What a helical minibinder needs on a Bacillales sigma factor

What would a small protein have to offer a tyrosine that is broad, flat and mostly greasy, yet tipped with a polar hydroxyl? That residue stands out on the target here, an ECF-subfamily RNA polymerase sigma-70 factor from Bacillales. A second tyrosine lies one helical turn before it, and lysines, acidic residues and a few greasy side chains surround the pair. Sigma factors guide RNA polymerase to promoters. Everything below about structure or binding is computed; none of it has been measured in a laboratory.

Target sequence: MSYSTQIVELAIAGNKQAFEQLLKFESEKLYKIAFLHMRNKEDALDVLQEATYKAYTSIHQLKSPAFFSTWLVKILIRTAYKELERKKKMIQLPEETILFILESNQELDPSIDLSEALAFLNVDYRNVITL

The binder is an 88-residue helical minibinder, and its starting version is the first working design. Each candidate is compared with the working design of the moment and replaces it only if the prediction favors it.

Starting binder sequence: MMTLEEFVEKLKKIIEKYESKGESGKEEFKKELNALVDEQEKIGDPEDRAHAYIALVFIRIIDGSFEFFLRLAKKMYDMLSKIVKEKQ

Structure prediction before any mutation:
Amino acid sequence: MSYSTQIVELAIAGNKQAFEQLLKFESEKLYKIAFLHMRNKEDALDVLQEATYKAYTSIHQLKSPAFFSTWLVKILIRTAYKELERKKKMIQLPEETILFILESNQELDPSIDLSEALAFLNVDYRNVITL
Amino acid sequence: MMTLEEFVEKLKKIIEKYESKGESGKEEFKKELNALVDEQEKIGDPEDRAHAYIALVFIRIIDGSFEFFLRLAKKMYDMLSKIVKEKQ
């Protein structure tokens, strides 16, 4: 599904309902990207929330509505890197690897939605096959 | 006009009311959390208002289990409580 640049324009102008609608379309992708970086559901949620706060408070600075999705994902990735550095964890993923993940995000398991992903990301319960 | 501290206290009371109810309480828990999201408009400080809004907005956007909403609410309570303490 997609949304029009008109909804992005409304969100830039401060319309909360438009911003919420944009989050509804983007949040599953954002969470999956955060989880790929953080490898931990609690840290991925922290990153998602902080990145969403940053986007909300800075969306008025977005010059081209057409770039909203890319702009939002960049905020998320930078938030994840900052959190990894704060925890003194190892080096950030190369930007090219992140761009590859962005381009292939919609090819992640389409049966996993955000709420299921959040509910089931803590432990790998498949113990036999992947060995 | 409401302070962030008062908002956080309301969130705490909602969590306490529902935390032992499980899936049978999910819809009422979501309703109360959702109403609290709208109450952020009463917060006077714009930065505090934005924090309160974004802390809970995902309850409108994402469906999930009772455990998901309880964990989200508790996590946001902890985050907002830290913001309140840092301003004191």

1. On binder helix 4, what does M76K do, exchanging a greasy methionine for a charged lysine?
Prediction: the modelled interface improves, and the change is carried forward. Met76 only packs against target Gln49. Lys76 keeps that packing and adds a hydrogen bond to the same residue, probably because a polar side chain suits glutamine better. The pose shifts, and contacts from binder Gln40, Ile62 and Phe68 drop away.

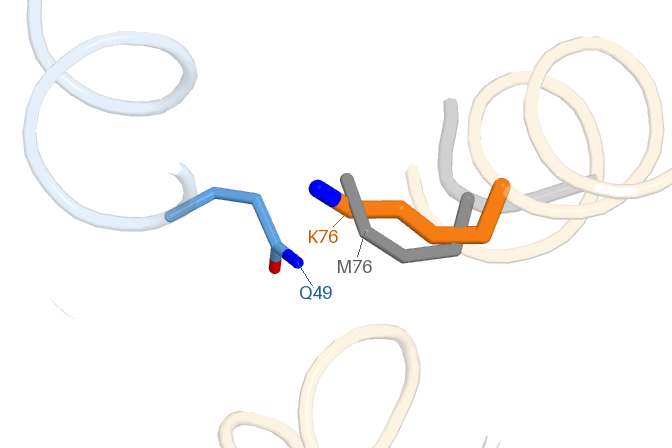
Close-up of M76K, with the old side chain in gray, the new one in orange and target Gln49 in blue. The close-ups each come from a single predicted structure, whose polar contacts are dashed; only those that persist from model to model count as bonds in the text.

2. Can the binder's helix 3 take I54V, a trim from isoleucine to the slightly smaller valine?
Prediction: the modelled interface deteriorates, so isoleucine stays. Both side chains pack against target Thr52, Tyr53 and Tyr56, so the list of partners explains nothing. The pose does move, and valine's smaller greasy surface may fill the site less well.

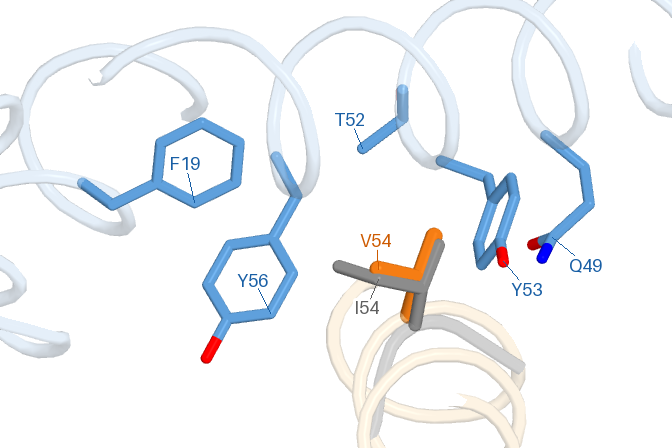
Close-up of I54V, with target Phe19, Gln49, Thr52, Tyr53 and Tyr56.

3. What if three changes arrive together: Y53V and A55H on binder helix 3, and K76N on helix 4?
Prediction: the modelled interface deteriorates sharply, and the working design is kept. There, binder Tyr53 packs on target Lys16, Glu20 and Tyr56 and hydrogen-bonds to Glu20, while Ala55 just grazes Gln49 and Lys76 bonds to it. The candidate's own placement is too uncertain to read. Valine cannot supply tyrosine's hydrogen bond, which may contribute, but the three effects cannot be separated.

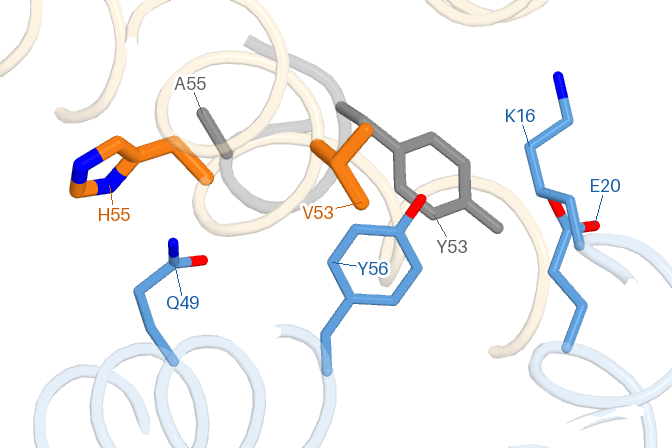
Close-up of Y53V and A55H laid onto the earlier design's pose, with target Lys16, Glu20, Gln49 and Tyr56.

4. Does binder position 53 need its hydroxyl, or will Y53F, which keeps the ring, serve as well?
Prediction: the modelled interface deteriorates sharply, and tyrosine remains. Phe53 still packs on target Tyr56, but the contacts with Lys16 and Glu20 go, including the hydrogen bond to Glu20. Losing that polar group is a likely cause. The pose also shifts, bringing binder Arg49 near target Lys16, positive beside positive.

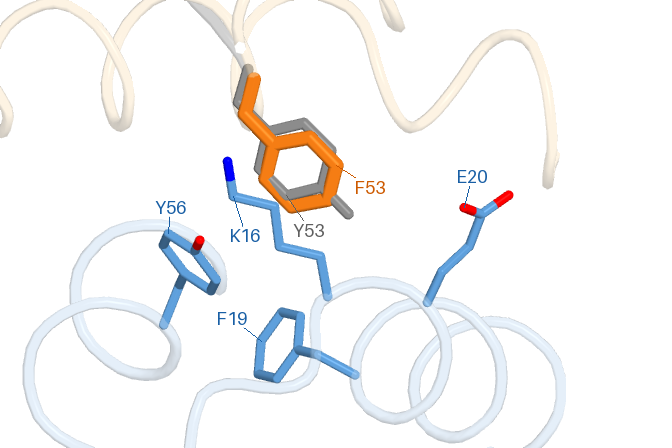
Close-up of Y53F, with target Lys16, Phe19, Glu20 and Tyr56.

5. Further along binder helix 3, what follows from I61Y, a larger and more polar side chain in place of isoleucine?
Prediction: a sharp deterioration of the modelled interface, so the change is dropped. Ile61 packs on target Leu23 and Lys24. Tyr61 gives up Leu23, holds Lys24 and gains packing and a hydrogen bond at Glu20. Elsewhere, Lys76 gains a salt bridge with target Asp46, while binder Val57 loses Glu20. Perhaps the bulkier ring simply fits less well beside Leu23.

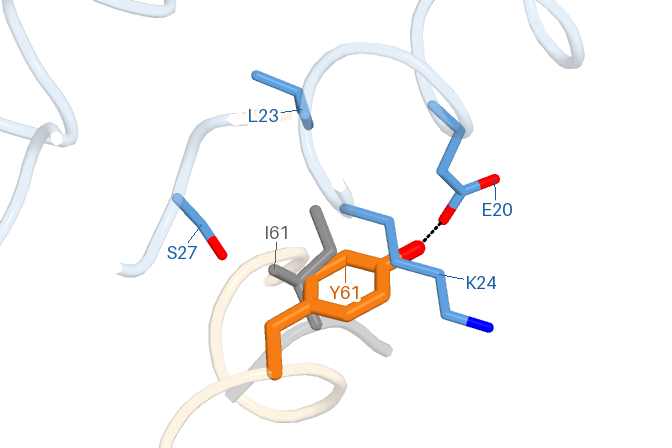
Close-up of I61Y, with target Glu20, Leu23, Lys24 and Ser27.

6. How does the interface respond to E41K on binder helix 2 combined with E47F and Y53S on helix 3?
Prediction: the modelled interface deteriorates sharply, and none of the three is kept. In the working design, binder Glu41 forms a salt bridge with target Lys16, Glu47 lightly touches Tyr53, and Tyr53 of the binder reaches Lys16, Glu20 and Tyr56. No reliable placement exists for the new side chains. Lysine at 41 would set positive charge against Lys16, a plausible part of the trouble, though the blame cannot be divided.

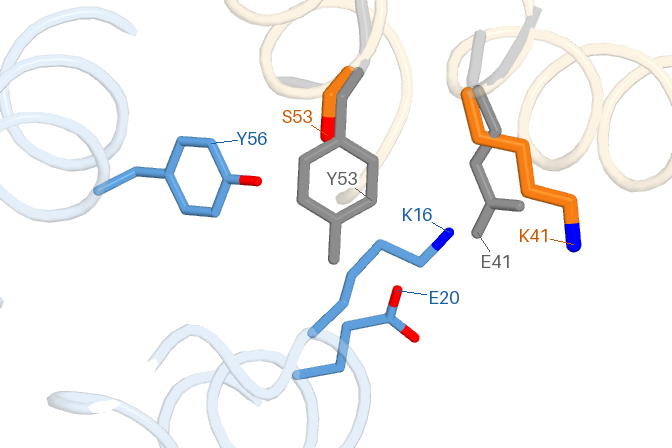
Close-up of Y53S and E41K laid onto the earlier design's pose, with target Lys16, Glu20 and Tyr56.

7. Near the start of binder helix 3, can H51N replace an aromatic histidine with a smaller polar asparagine?
Prediction: the modelled interface deteriorates sharply, so histidine holds its place. His51 packs on target Tyr53; Asn51 only grazes it. The pose shifts, binder Ala50 loses target Tyr56, and a new hydrogen bond from Gln40 to Lys16 does not make up the difference. Asparagine has no ring to lay against a tyrosine, which may be why.

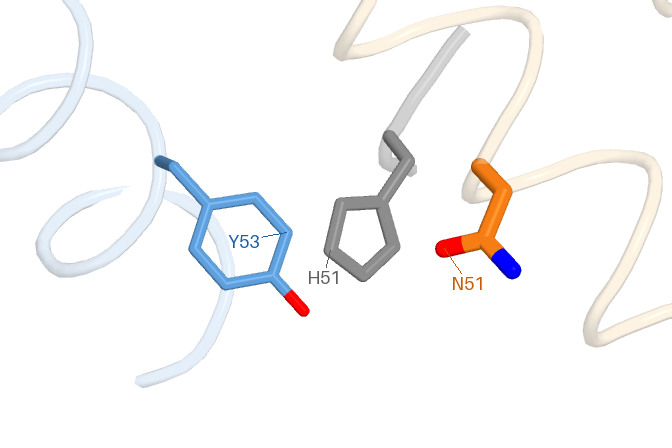
Close-up of H51N, with target Tyr53.

8. What becomes of the design under Y53E on binder helix 3, with F68L and K75V on helix 4?
Prediction: once more the modelled interface deteriorates sharply, and the working design stands. Its Tyr53 hydrogen-bonds to target Glu20, its Phe68 brushes Leu45, and its Lys75 forms a salt bridge with Asp46. The candidate's contacts cannot be placed with confidence. Glutamate at 53 would bring negative charge toward Glu20, and valine at 75 cannot form a salt bridge; either could matter, and nothing here separates them.

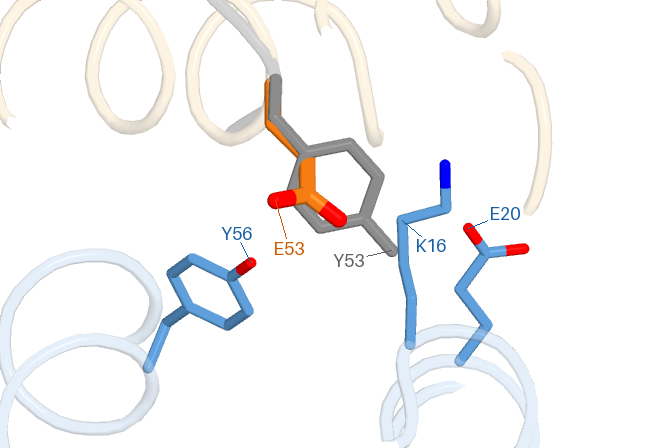
Close-up of Y53E laid onto the earlier design's pose, with target Lys16, Glu20 and Tyr56.

9. Is there room for A55V, a modest enlargement on binder helix 3?
Prediction: the modelled interface deteriorates sharply, and alanine is retained. Yet the contacts hardly show why. Both side chains only skim target Gln49, and the one recorded gain is a hydrogen bond from binder Gln40 to Lys16. Valine's extra bulk may be unwelcome, but that is a guess from size alone.

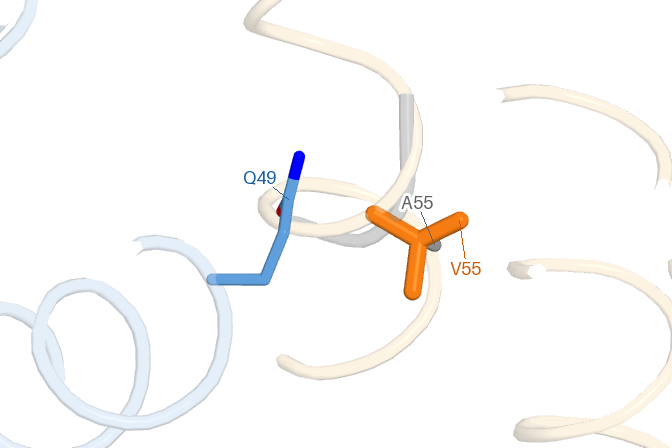
Close-up of A55V, with target Gln49.

10. And in the opposite direction, what does A55G do by removing the side chain's only carbon?
Prediction: the modelled interface deteriorates, and alanine stays again. Position 55 still just skims target Gln49. Binder Ile62 gains packing on Ser27, and Arg71 gains packing on Glu42 and Leu45, but Lys76 loses its hydrogen bond to Gln49. That lost polar contact may contribute, though the contacts as a whole do not settle the matter.

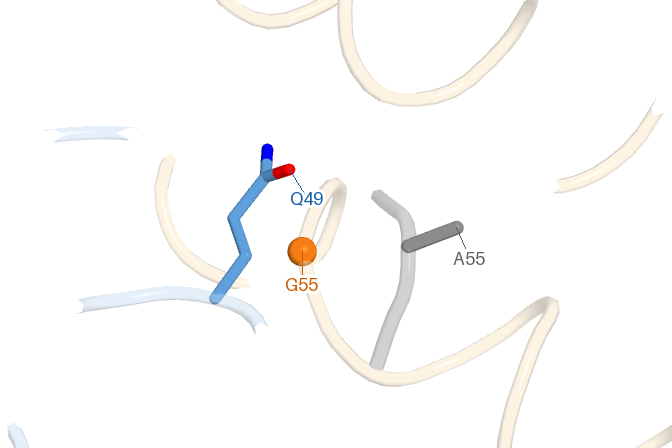
Close-up of A55G, with target Gln49.

11. Toward the end of binder helix 4, what does M79F bring by trading methionine for an aromatic ring?
Prediction: the modelled interface improves, and phenylalanine joins the working design. Met79 scarcely meets target Gln49, whereas Phe79 packs on it, presumably because the larger ring offers more surface. A hydrogen bond from binder Gln40 to target Lys16 also appears.

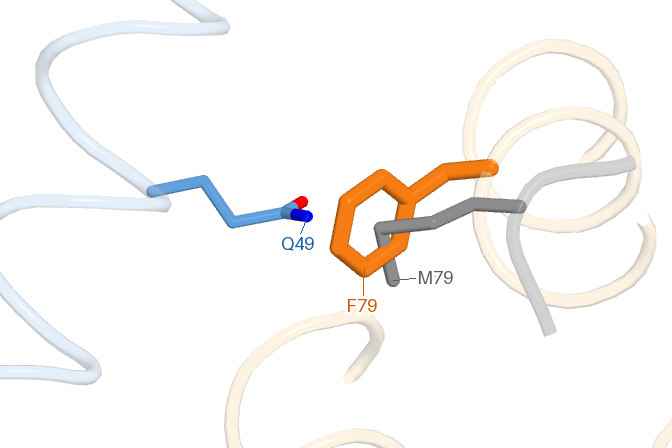
Close-up of M79F, with target Gln49.

12. What is the combined effect of E41Q on binder helix 2, A55Y on helix 3 and G64T in the loop?
Prediction: the modelled interface deteriorates sharply, and all three are discarded. Tyr55 packs on target Gln49 and hydrogen-bonds to Glu50, so new contacts do form. Against that, neutral Gln41 loses the salt bridge Glu41 had with Lys16, a likely cost. Position 64 has no steady contact before or after. The pose shifts as well, and the separate contributions stay unknown.

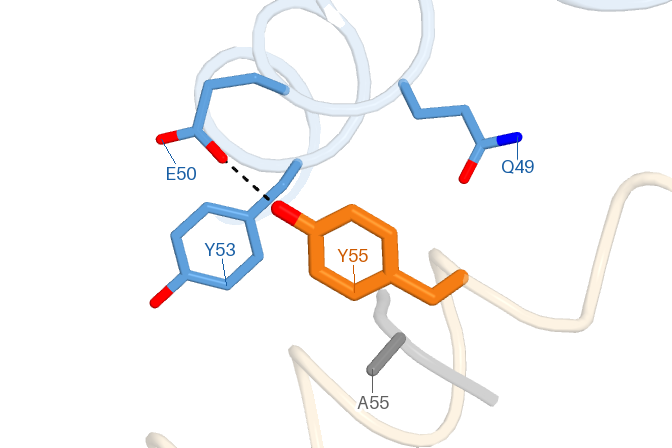
Close-up of A55Y, with target Gln49, Glu50 and Tyr53.

13. Would I54M, swapping a branched greasy side chain for a longer, flexible one, serve binder helix 3?
Prediction: it would not; the modelled interface deteriorates sharply, and isoleucine remains. Met54 keeps all three partners, target Thr52, Tyr53 and Tyr56. Binder Phe58 even gains Gln49 and Phe68 gains Leu45, but Ala50 loses both target tyrosines. Methionine's different shape may disturb that neighboring packing.

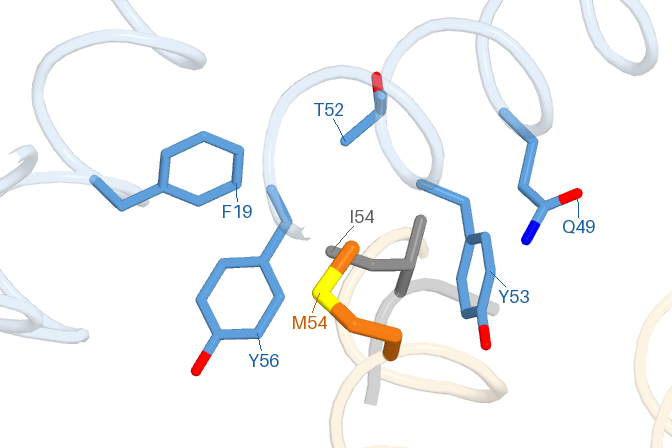
Close-up of I54M, with target Phe19, Gln49, Thr52, Tyr53 and Tyr56.

14. What happens when Q40H on binder helix 2, Y53F on helix 3 and I62L in the following loop are made together?
Prediction: the modelled interface improves, and all three are carried forward. His40 keeps the hydrogen bond to target Lys16, Phe53 packs only on Tyr56, and Leu62 lightly touches Leu45. Binder Glu41 now packs on Lys16 and Phe58 on Gln49, while Ala50 loses Tyr53 and Arg49 sits near like-charged Lys16. Y53F alone did badly in an earlier working design, so its partners or the changed background may compensate; no single change earns the credit.

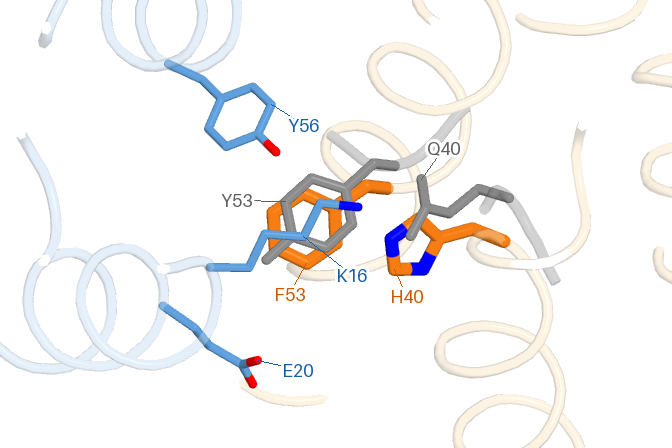
Close-up of Y53F and Q40H, with target Lys16, Glu20 and Tyr56.

15. How does the new working design take H40Q on binder helix 2, I54A on helix 3 and F79M on helix 4?
Prediction: the modelled interface deteriorates sharply, and the changes are rejected. Gln40 packs on target Lys16 without the hydrogen bond, Ala54 loses Thr52 but keeps both tyrosines, and Met79 leaves Gln49 for Tyr53. The pose shifts, and binder Lys75 loses its salt bridge with Glu42. Alanine's small side chain probably covers less greasy surface, but the causes remain mixed.

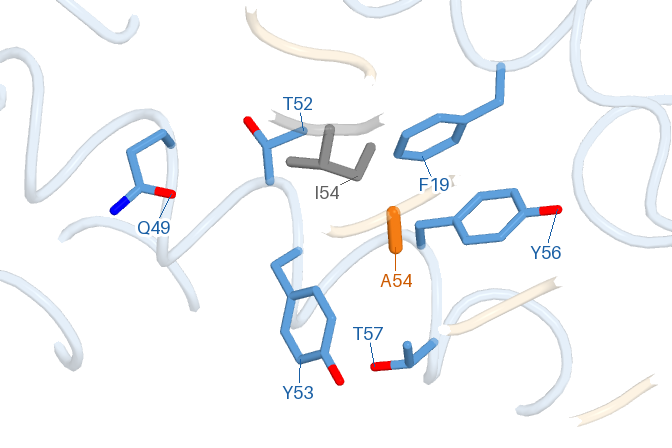
Close-up of I54A, with target Phe19, Gln49, Thr52, Tyr53, Tyr56 and Thr57.

16. With the background changed, does I54V fare any differently on binder helix 3?
Prediction: the modelled interface deteriorates sharply, a larger drop than the same change gave before, and isoleucine stays. Val54 again packs on target Thr52, Tyr53 and Tyr56. What disappears is nearby: Glu41's packing on Lys16 and Phe58's on Gln49. Valine's smaller size may loosen the surroundings, though this is only an inference.

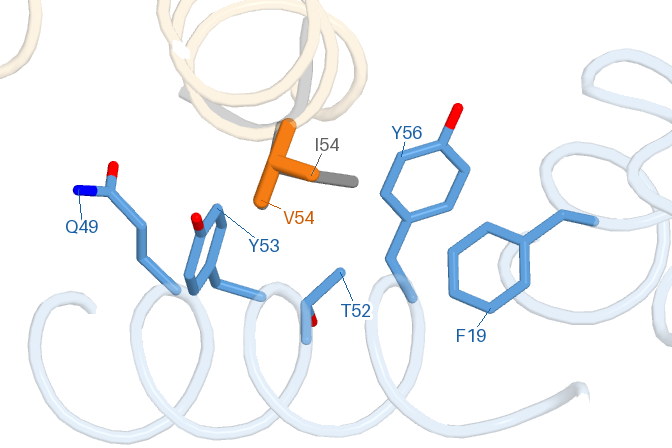
Close-up of I54V in the later working design, with target Phe19, Gln49, Thr52, Tyr53 and Tyr56.

The overall best is therefore the design from paragraph 14, carrying M76K, M79F, Q40H, Y53F and I62L. Its modelled interface is far better than the starting one.

Final binder sequence: MMTLEEFVEKLKKIIEKYESKGESGKEEFKKELNALVDEHEKIGDPEDRAHAFIALVFIRILDGSFEFFLRLAKKKYDFLSKIVKEKQ

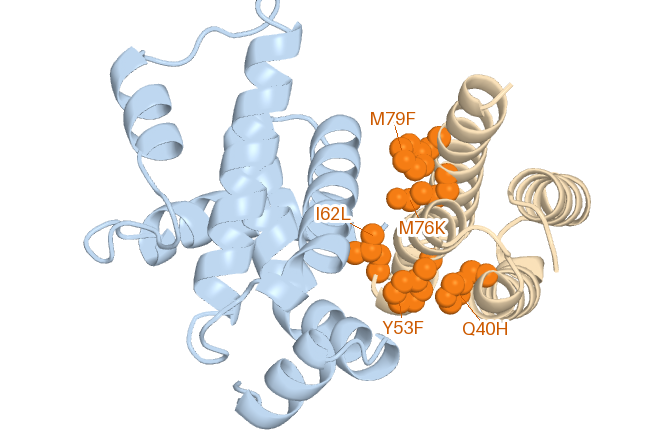
The whole final complex, with the target in pale blue, the binder in pale orange and the side chains that differ from the start as orange spheres.

What does this target want from a binder? The predictions favor a greasy, well-fitted helix 3 with charged and polar contacts around it. Position 54 is the clearest case: isoleucine facing target Thr52, Tyr53 and Tyr56 outdoes valine and methionine, and alanine did poorly in a group. Position 51 favors histidine's ring against Tyr53 over asparagine. Position 61 favors isoleucine beside Leu23 and Lys24 over tyrosine. Position 55 is best left as alanine, since both glycine and valine are predicted worse, for reasons the contacts leave open.

Position 53 seems to want an aromatic ring near Tyr56, but whether tyrosine or phenylalanine is better depends on the background; valine, serine and glutamate appeared only in groups that did poorly. Around the rim, charge should be matched. Glu41 pairs with Lys16, Arg60 with Glu20, and Arg71 and Lys75 with the acidic Glu42 and Asp46 region, though 60 and 71 were never varied and 41 and 75 only in groups. A hydrogen-bonding side chain at 40 also suits Lys16. At Gln49, lysine at 76 and phenylalanine at 79 each helped when changed alone.

The things to avoid are shaving or reshaping the greasy contact at 54, adding bulk at 55, and placing like charge against Lys16 or Glu20. A new contact is also no guarantee: several candidates gained some and were still predicted to be worse.